Edits to a minibinder against an anti-sigma factor antagonist

The binder covers a surface of helices and adjoining loops on its target, an anti-sigma factor antagonist from Streptomycetaceae. The helices offer mostly uncharged side chains, while the loops mix acidic residues with hydrophobic ones. The 94-residue minibinder meets this surface mainly with its beta strands.

Target sequence: MSDDATDTTPRIHRHTDGSSTLVTLGGEVDVLTAPGVSAALDALTGADRPDIVVDLRPVEFIDCSGLSALVRARRRAEEHSGRVRLVCRDEFTLRTLRATRLTRSFTILPDWPEPAA

Starting binder: QMYIKPDETYKNDDGNTISLSVFLIQDDDDPGSYEKVAIAKIKDKDGKVESVLLVSDLELPEDASEEEIEEALDEAAEEYFKELAGNPEGWRRV

Structure prediction before any mutation:
């Protein structure tokens, strides 16, 4: 029940494949949950030359707080000569990224390979 | 240039909520022109969620101060909230 329709806790999964680390976010990424997302991304973007892919495909909603966490992650990665790329197909989320001009700030990919079973 | 008003949450007597954040995004080529962008989450009393993106244009003086920009953000938030609420009476900030 708590993990279905009303779950406000972000689901964060990560998987390293070669030099890239995939961070998959799910649920709602807003003022209540963005701090946890930011903490998880801080742990990754503080490395030397981090190569982070944030998968937004399972995200149900993202607001200013969530977008700020992504911008922070990109800035931190770039400070360490790394990068953050986004995976996003959802029409609403893409419209939001475009309207907030973040499509200019991020490489946005429509897909990313599933981790090996 | 992007100016942000962090989200505010409103609730009505029926238990419905609106959470709203607003951006003003300045046009690179026309400094008096902005897009007003709102990202809203509407949740009914049963927990059903709707996401809403609202976009419109705004003109401000090219020499607008930070105070004038902040006022524009506040006005945009009020305008979008009224549009989302339909009837803002019975809603209160929480």

All structures and binding outcomes here are computed, not measured. Each variant is compared with the parent sequence, the best design so far, and every edit is in the binder.

1. Problem: Does tyrosine in place of Ala40, on strand 4, make the binder stick better? Solution: No, predicted binding is far worse. Ala40 only grazes target Phe61, and the variant has no reliable bound model. A large ring may not fit here, though the contacts do not establish this.

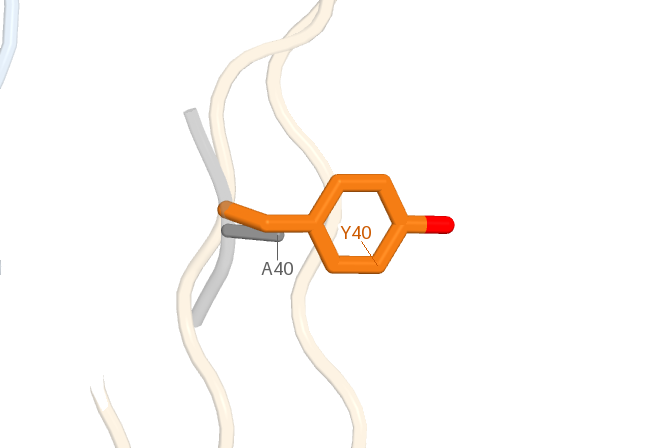
Tyrosine (orange) in place of Ala40 (gray), with no target residue (blue in other close-ups) near enough to draw. Throughout, dashed lines are the polar contacts of just the one model drawn; only those that persist from model to model count as bonds in the text.

2. Problem: Is it true that lysine in place of Ile39, with phenylalanine in place of Leu53, outperforms the parent sequence? Solution: No, it is predicted to underperform badly. Ile39, on strand 4, rests against target Phe61, Asp63 and Thr96; Leu53, on strand 5, meets target Phe92, Arg95 and Thr96. The variant cannot be placed confidently, and neither edit can be blamed alone.

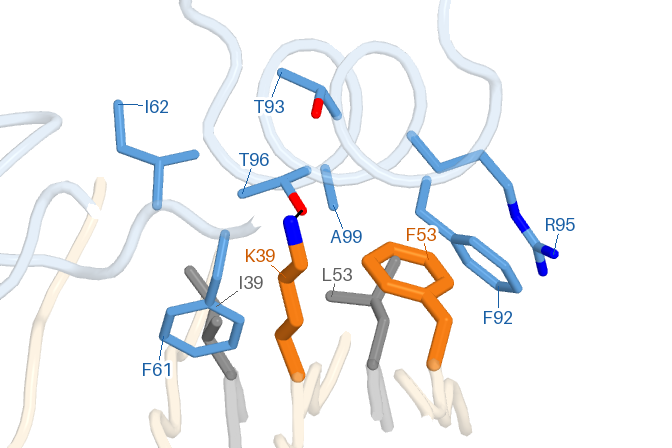
Lysine in place of Ile39 and phenylalanine in place of Leu53, near target Phe61, Phe92 and Thr96.

3. Problem: Pick the word for binding with tyrosine in place of Ser21: stronger or weaker? Solution: Much weaker, by prediction. The small strand 3 serine lies against target Cys64. Tyrosine leaves the binding arrangement uncertain, suggesting too little room for a ring.

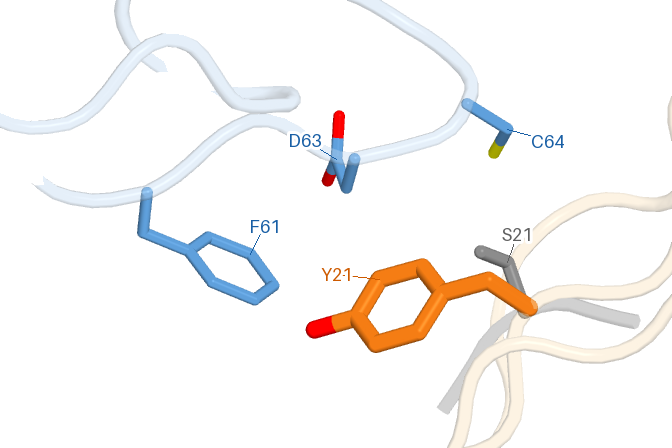
Tyrosine in place of Ser21, near target Phe61, Asp63 and Cys64.

4. Problem: Does binding get worse or better with tyrosine in place of Leu53? Solution: Far worse, as modelled. Leucine fits against the target helix bearing Phe92, Arg95 and Thr96, whereas tyrosine yields no dependable complex. Its rigid, polar-tipped ring probably suits that space poorly.

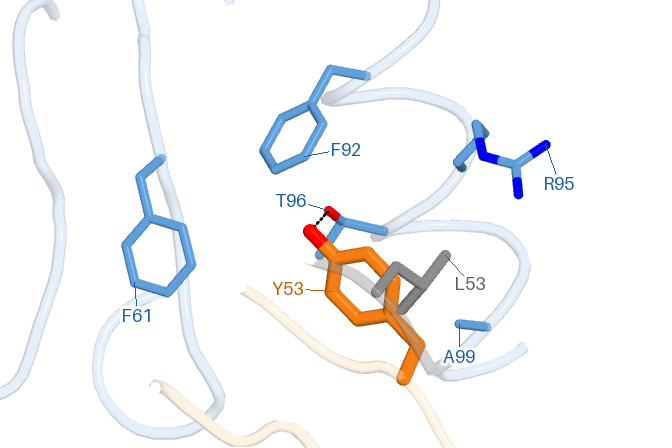
Tyrosine in place of Leu53, near target Phe92, Arg95 and Thr96.

5. Problem: With tryptophan in place of Leu53, would you call the binder stronger or weaker? Solution: Far weaker, the prediction says. Leucine's packing against the same helix again gives way to an uncertain model. Every aromatic tried here accompanies a large loss, which suggests a size or shape limit.

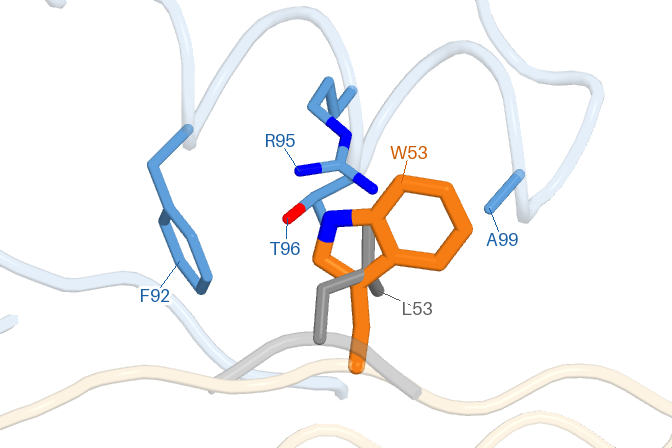
Tryptophan in place of Leu53, near target Phe92, Arg95, Thr96 and Ala99.

6. Problem: Does arginine in place of Lys41, on strand 4, improve binding? Solution: No, predicted binding stays roughly where it was. Both side chains form a salt bridge with target Glu28 and lie against Phe61, so either long, positive residue appears to serve. Lys41 stays.

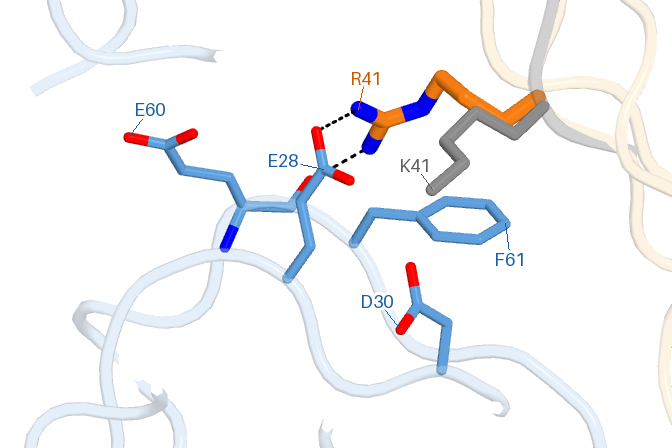
Arginine in place of Lys41, near target Glu28 and Phe61.

7. Problem: Is it fair to say that methionine in place of Ile39 outperforms the parent sequence? Solution: No, it is predicted to underperform. No trustworthy bound structure emerges. Methionine is also hydrophobic, so isoleucine's compact, branched shape may matter against target Phe61, Asp63 and Thr96.

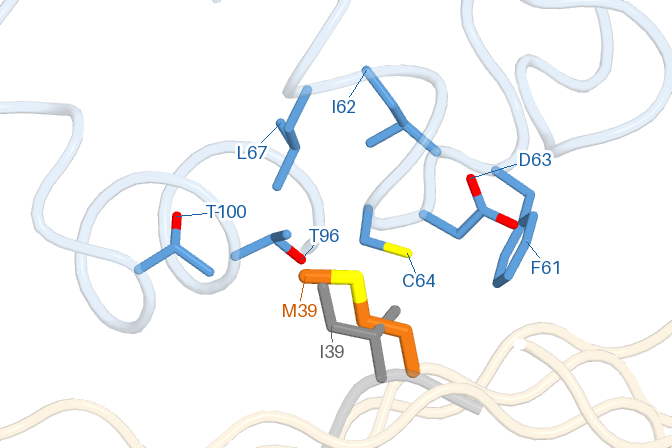
Methionine in place of Ile39, near target Phe61, Asp63 and Thr96.

8. Problem: Stronger or weaker: which describes phenylalanine in place of Ile39 with arginine in place of Lys41? Solution: Much weaker, as computed. Both original residues touch target Phe61, and the new contacts cannot be assigned reliably. Arginine alone changes little, so suspicion falls on the bulky phenylalanine.

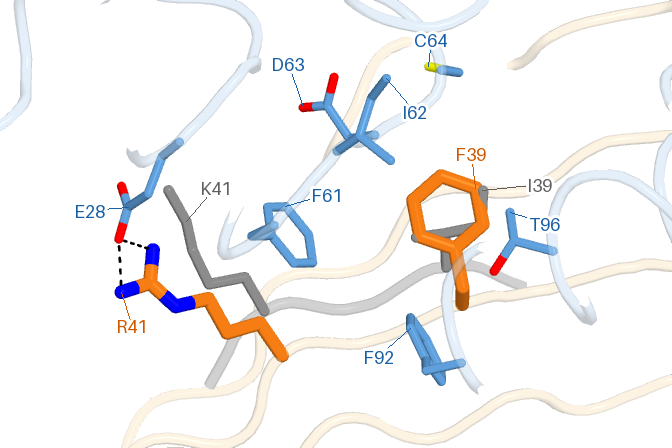
Phenylalanine in place of Ile39 and arginine in place of Lys41, near target Glu28, Phe61 and Thr96.

9. Problem: Can you tell whether binding gets worse or better with histidine in place of Ile39? Solution: It is expected to get far worse. The variant finds no convincing position on the target. A polar ring is presumably a poor substitute for isoleucine against target Phe61 and Thr96.

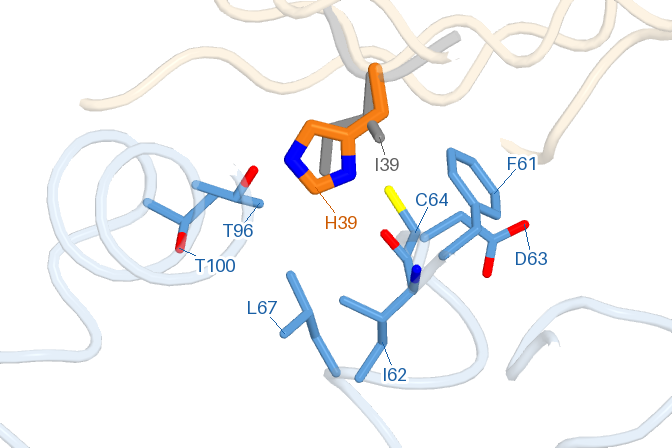
Histidine in place of Ile39, laid onto the parent's pose, near target Phe61, Asp63 and Thr96.

10. Problem: With methionine in place of Phe23, on strand 3, is the result a stronger or weaker binder? Solution: Much stronger, by prediction. Both residues contact target Cys64, Leu67 and Thr100, so the partners alone do not explain the gain. A slender, flexible chain may settle among these helix residues more easily than a ring. Met23 joins the parent sequence.

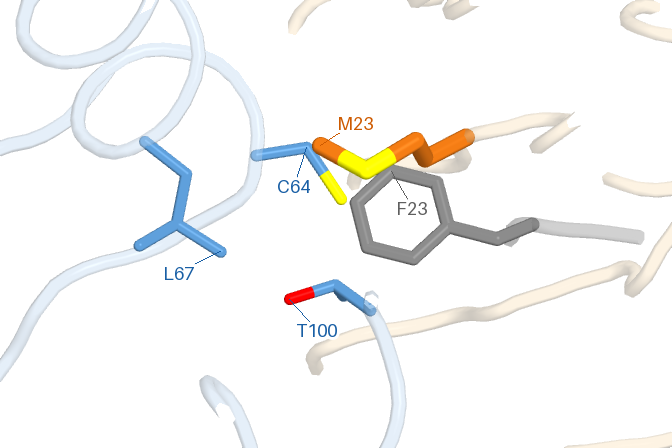
Methionine in place of Phe23, near target Cys64, Leu67 and Thr100.

11. Problem: Does lysine in place of Ser51, on strand 5, make the binder stick better? Solution: Yes, it improves predicted binding. Lysine keeps serine's contacts with target Phe61 and Phe92 and reaches the backbone of Glu60 with a hydrogen bond, a plausible source of the gain. Elsewhere, binder Leu53 picks up target Ala99, while binder Asp7 approaches the like-charged target Asp30. Lys51 is carried forward.

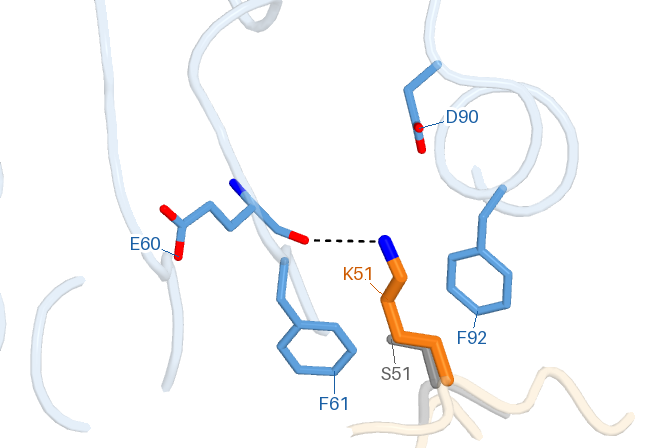
Lysine in place of Ser51, near target Glu60, Phe61 and Phe92.

12. Problem: Is it true that proline in place of Asp7, in a loop, outperforms the parent sequence? Solution: No, computed performance is on par. Asp7 touches target Val31 and Asp63 and hydrogen-bonds to the Val31 backbone, but its charge lies near the negative Asp30 and Asp63. Proline keeps only the Val31 packing, so relief from repulsion may offset the lost bond. Binder Val37 also gains target Ala99, while binder Met2 and Met23 lose target Val71 and Leu67, respectively. Asp7 stays.

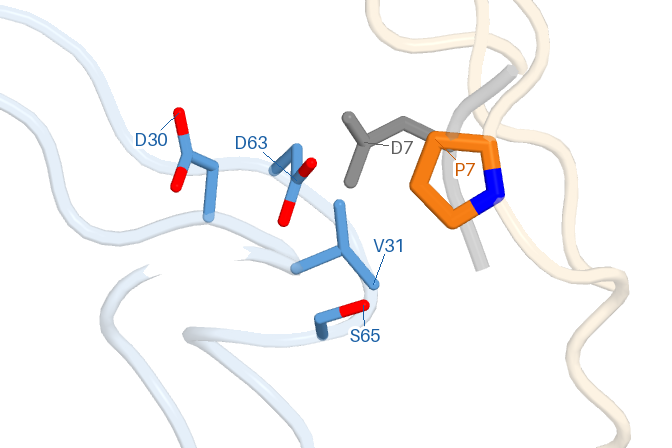
Proline in place of Asp7, near target Asp30, Val31 and Asp63.

13. Problem: Pick the word for glutamate in place of Asp7 with lysine in place of Ile25: stronger or weaker? Solution: Neither; predicted binding is about equal. Glutamate retains the unfavorable charge and loses the hydrogen bond to target Val31. On strand 3, lysine keeps isoleucine's contact with target Thr100, bonds to its backbone and reaches Leu102. Binder Asp27 gains a salt bridge to target Arg101, though binder Lys41 and Leu53 lose some packing. These effects may cancel, and neither edit is kept.

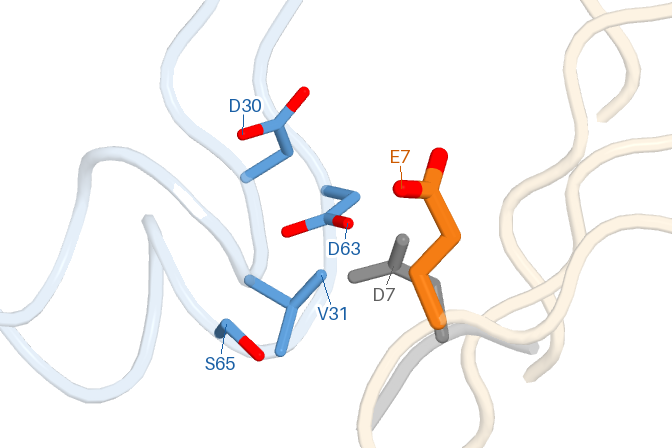
Glutamate in place of Asp7, near target Asp30, Val31 and Asp63.

14. Problem: Does binding get worse or better with methionine in place of Val55, on strand 5? Solution: Most likely neither, according to the model. Valine scarcely reaches target Ala99, while methionine rests against it. That small surface apparently adds little, and Val55 stays.

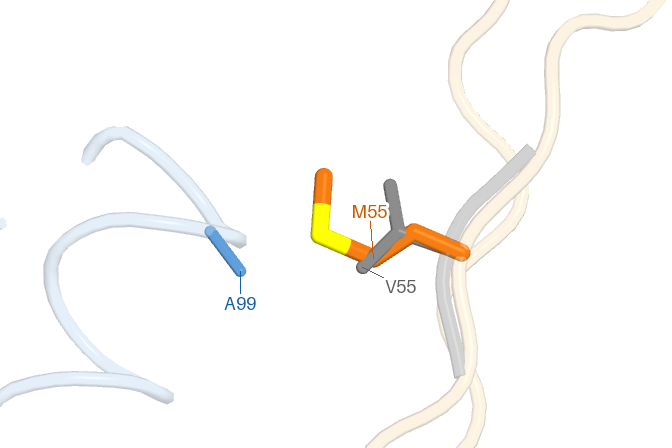
Methionine in place of Val55, near target Ala99.

15. Problem: With tryptophan in place of Lys51, would you call the binder stronger or weaker? Solution: Weaker, as predicted. Tryptophan still meets target Phe61 and Phe92 but loses the hydrogen bond to the Glu60 backbone. Lysine's charged tip seems more useful here than aromatic bulk.

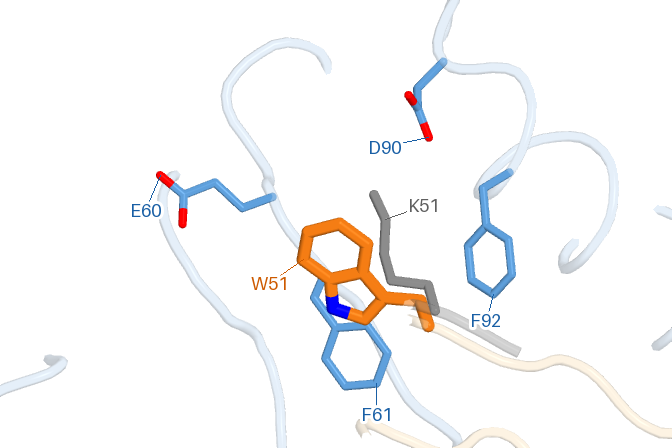
Tryptophan in place of Lys51, near target Glu60, Phe61 and Phe92.

16. Problem: Does isoleucine in place of Asp7 help the binder stick? Solution: No, it makes predicted binding worse. Isoleucine touches target Val31 but gives up the backbone hydrogen bond and the Asp63 contact. Proline loses these too without penalty, so they cannot be the whole explanation; branched isoleucine may suit this loop less well.

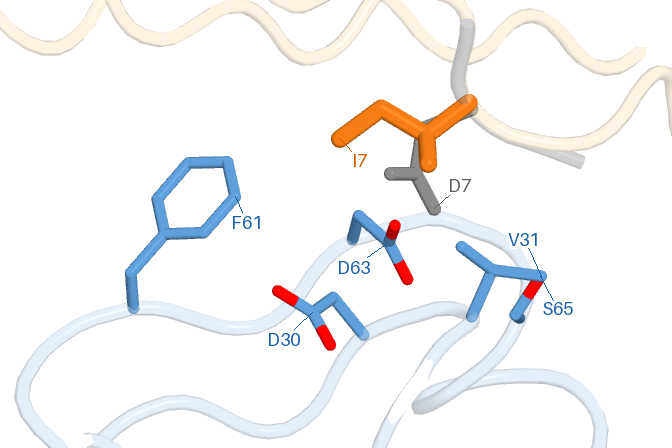
Isoleucine in place of Asp7, near target Asp30, Val31 and Asp63.

17. Problem: Is it fair to say that tryptophan in place of Met23 outperforms the parent sequence? Solution: No, it is computed to underperform. Tryptophan keeps target Cys64, Leu67 and Thr100 and adds Leu102. Binder Val37 gains target Ala99, but binder Ile4 loses target Ser68. As with phenylalanine, a rigid ring may fit less well, despite its wider reach.

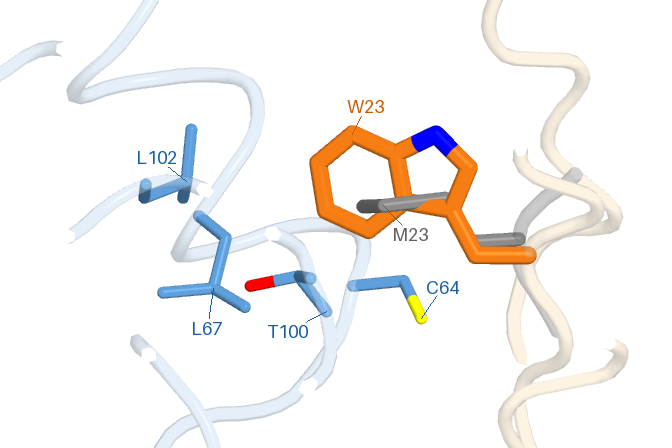
Tryptophan in place of Met23, near target Cys64, Leu67, Thr100 and Leu102.

18. Problem: Stronger or weaker: which describes serine in place of Asp7 with leucine in place of Asp27? Solution: Stronger, by prediction. Serine loses the backbone hydrogen bond and only brushes target Val31 and Asp63, but removes a negative charge beside Asp30 and Asp63. Binder position 27, also in a loop, hardly meets target Arg101 before or after. Reduced repulsion may help, although neither edit is tested alone. Both are kept.

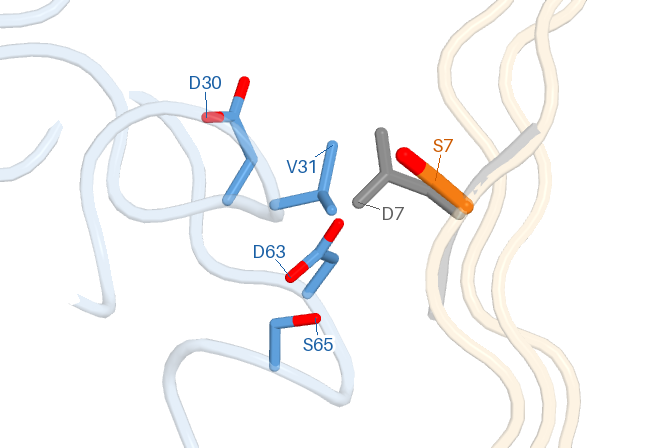
Serine in place of Asp7, near target Asp30, Val31 and Asp63.

The best design carries Ser7, Met23, Leu27 and Lys51, and is predicted to bind far better than the start, with a confidently modelled interface.

Final binder: QMYIKPSETYKNDDGNTISLSVMLIQLDDDPGSYEKVAIAKIKDKDGKVEKVLLVSDLELPEDASEEEIEEALDEAAEEYFKELAGNPEGWRRV

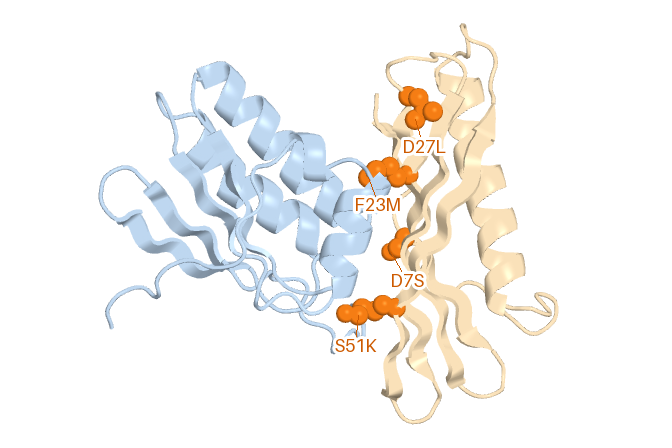
The final complex, with the target pale blue, the binder pale orange and side chains that differ from the start as orange spheres.

For this target, the predictions favor a strand surface centered on nonaromatic hydrophobic side chains: flexible Met23 against target Cys64, Leu67 and Thr100, branched Ile39 against target Phe61 and Thr96, and Leu53 against the target's Phe92 helix. Around these, they favor lysine or arginine at binder position 41 for target Glu28, and lysine at 51 for the target's Glu60 backbone. Binder Met2, Ile4, Pro6, Ile25 and Val37 add packing, and binder Glu35 pairs with target Arg101, though no variant isolates their contributions.

The predictions also favor keeping binder Ser21 and Ala40 small, and taking Ser7 and Leu27 together. They argue against aromatic rings at binder positions 21, 23, 39, 40, 51 and 53, methionine at 39, and isoleucine at 7.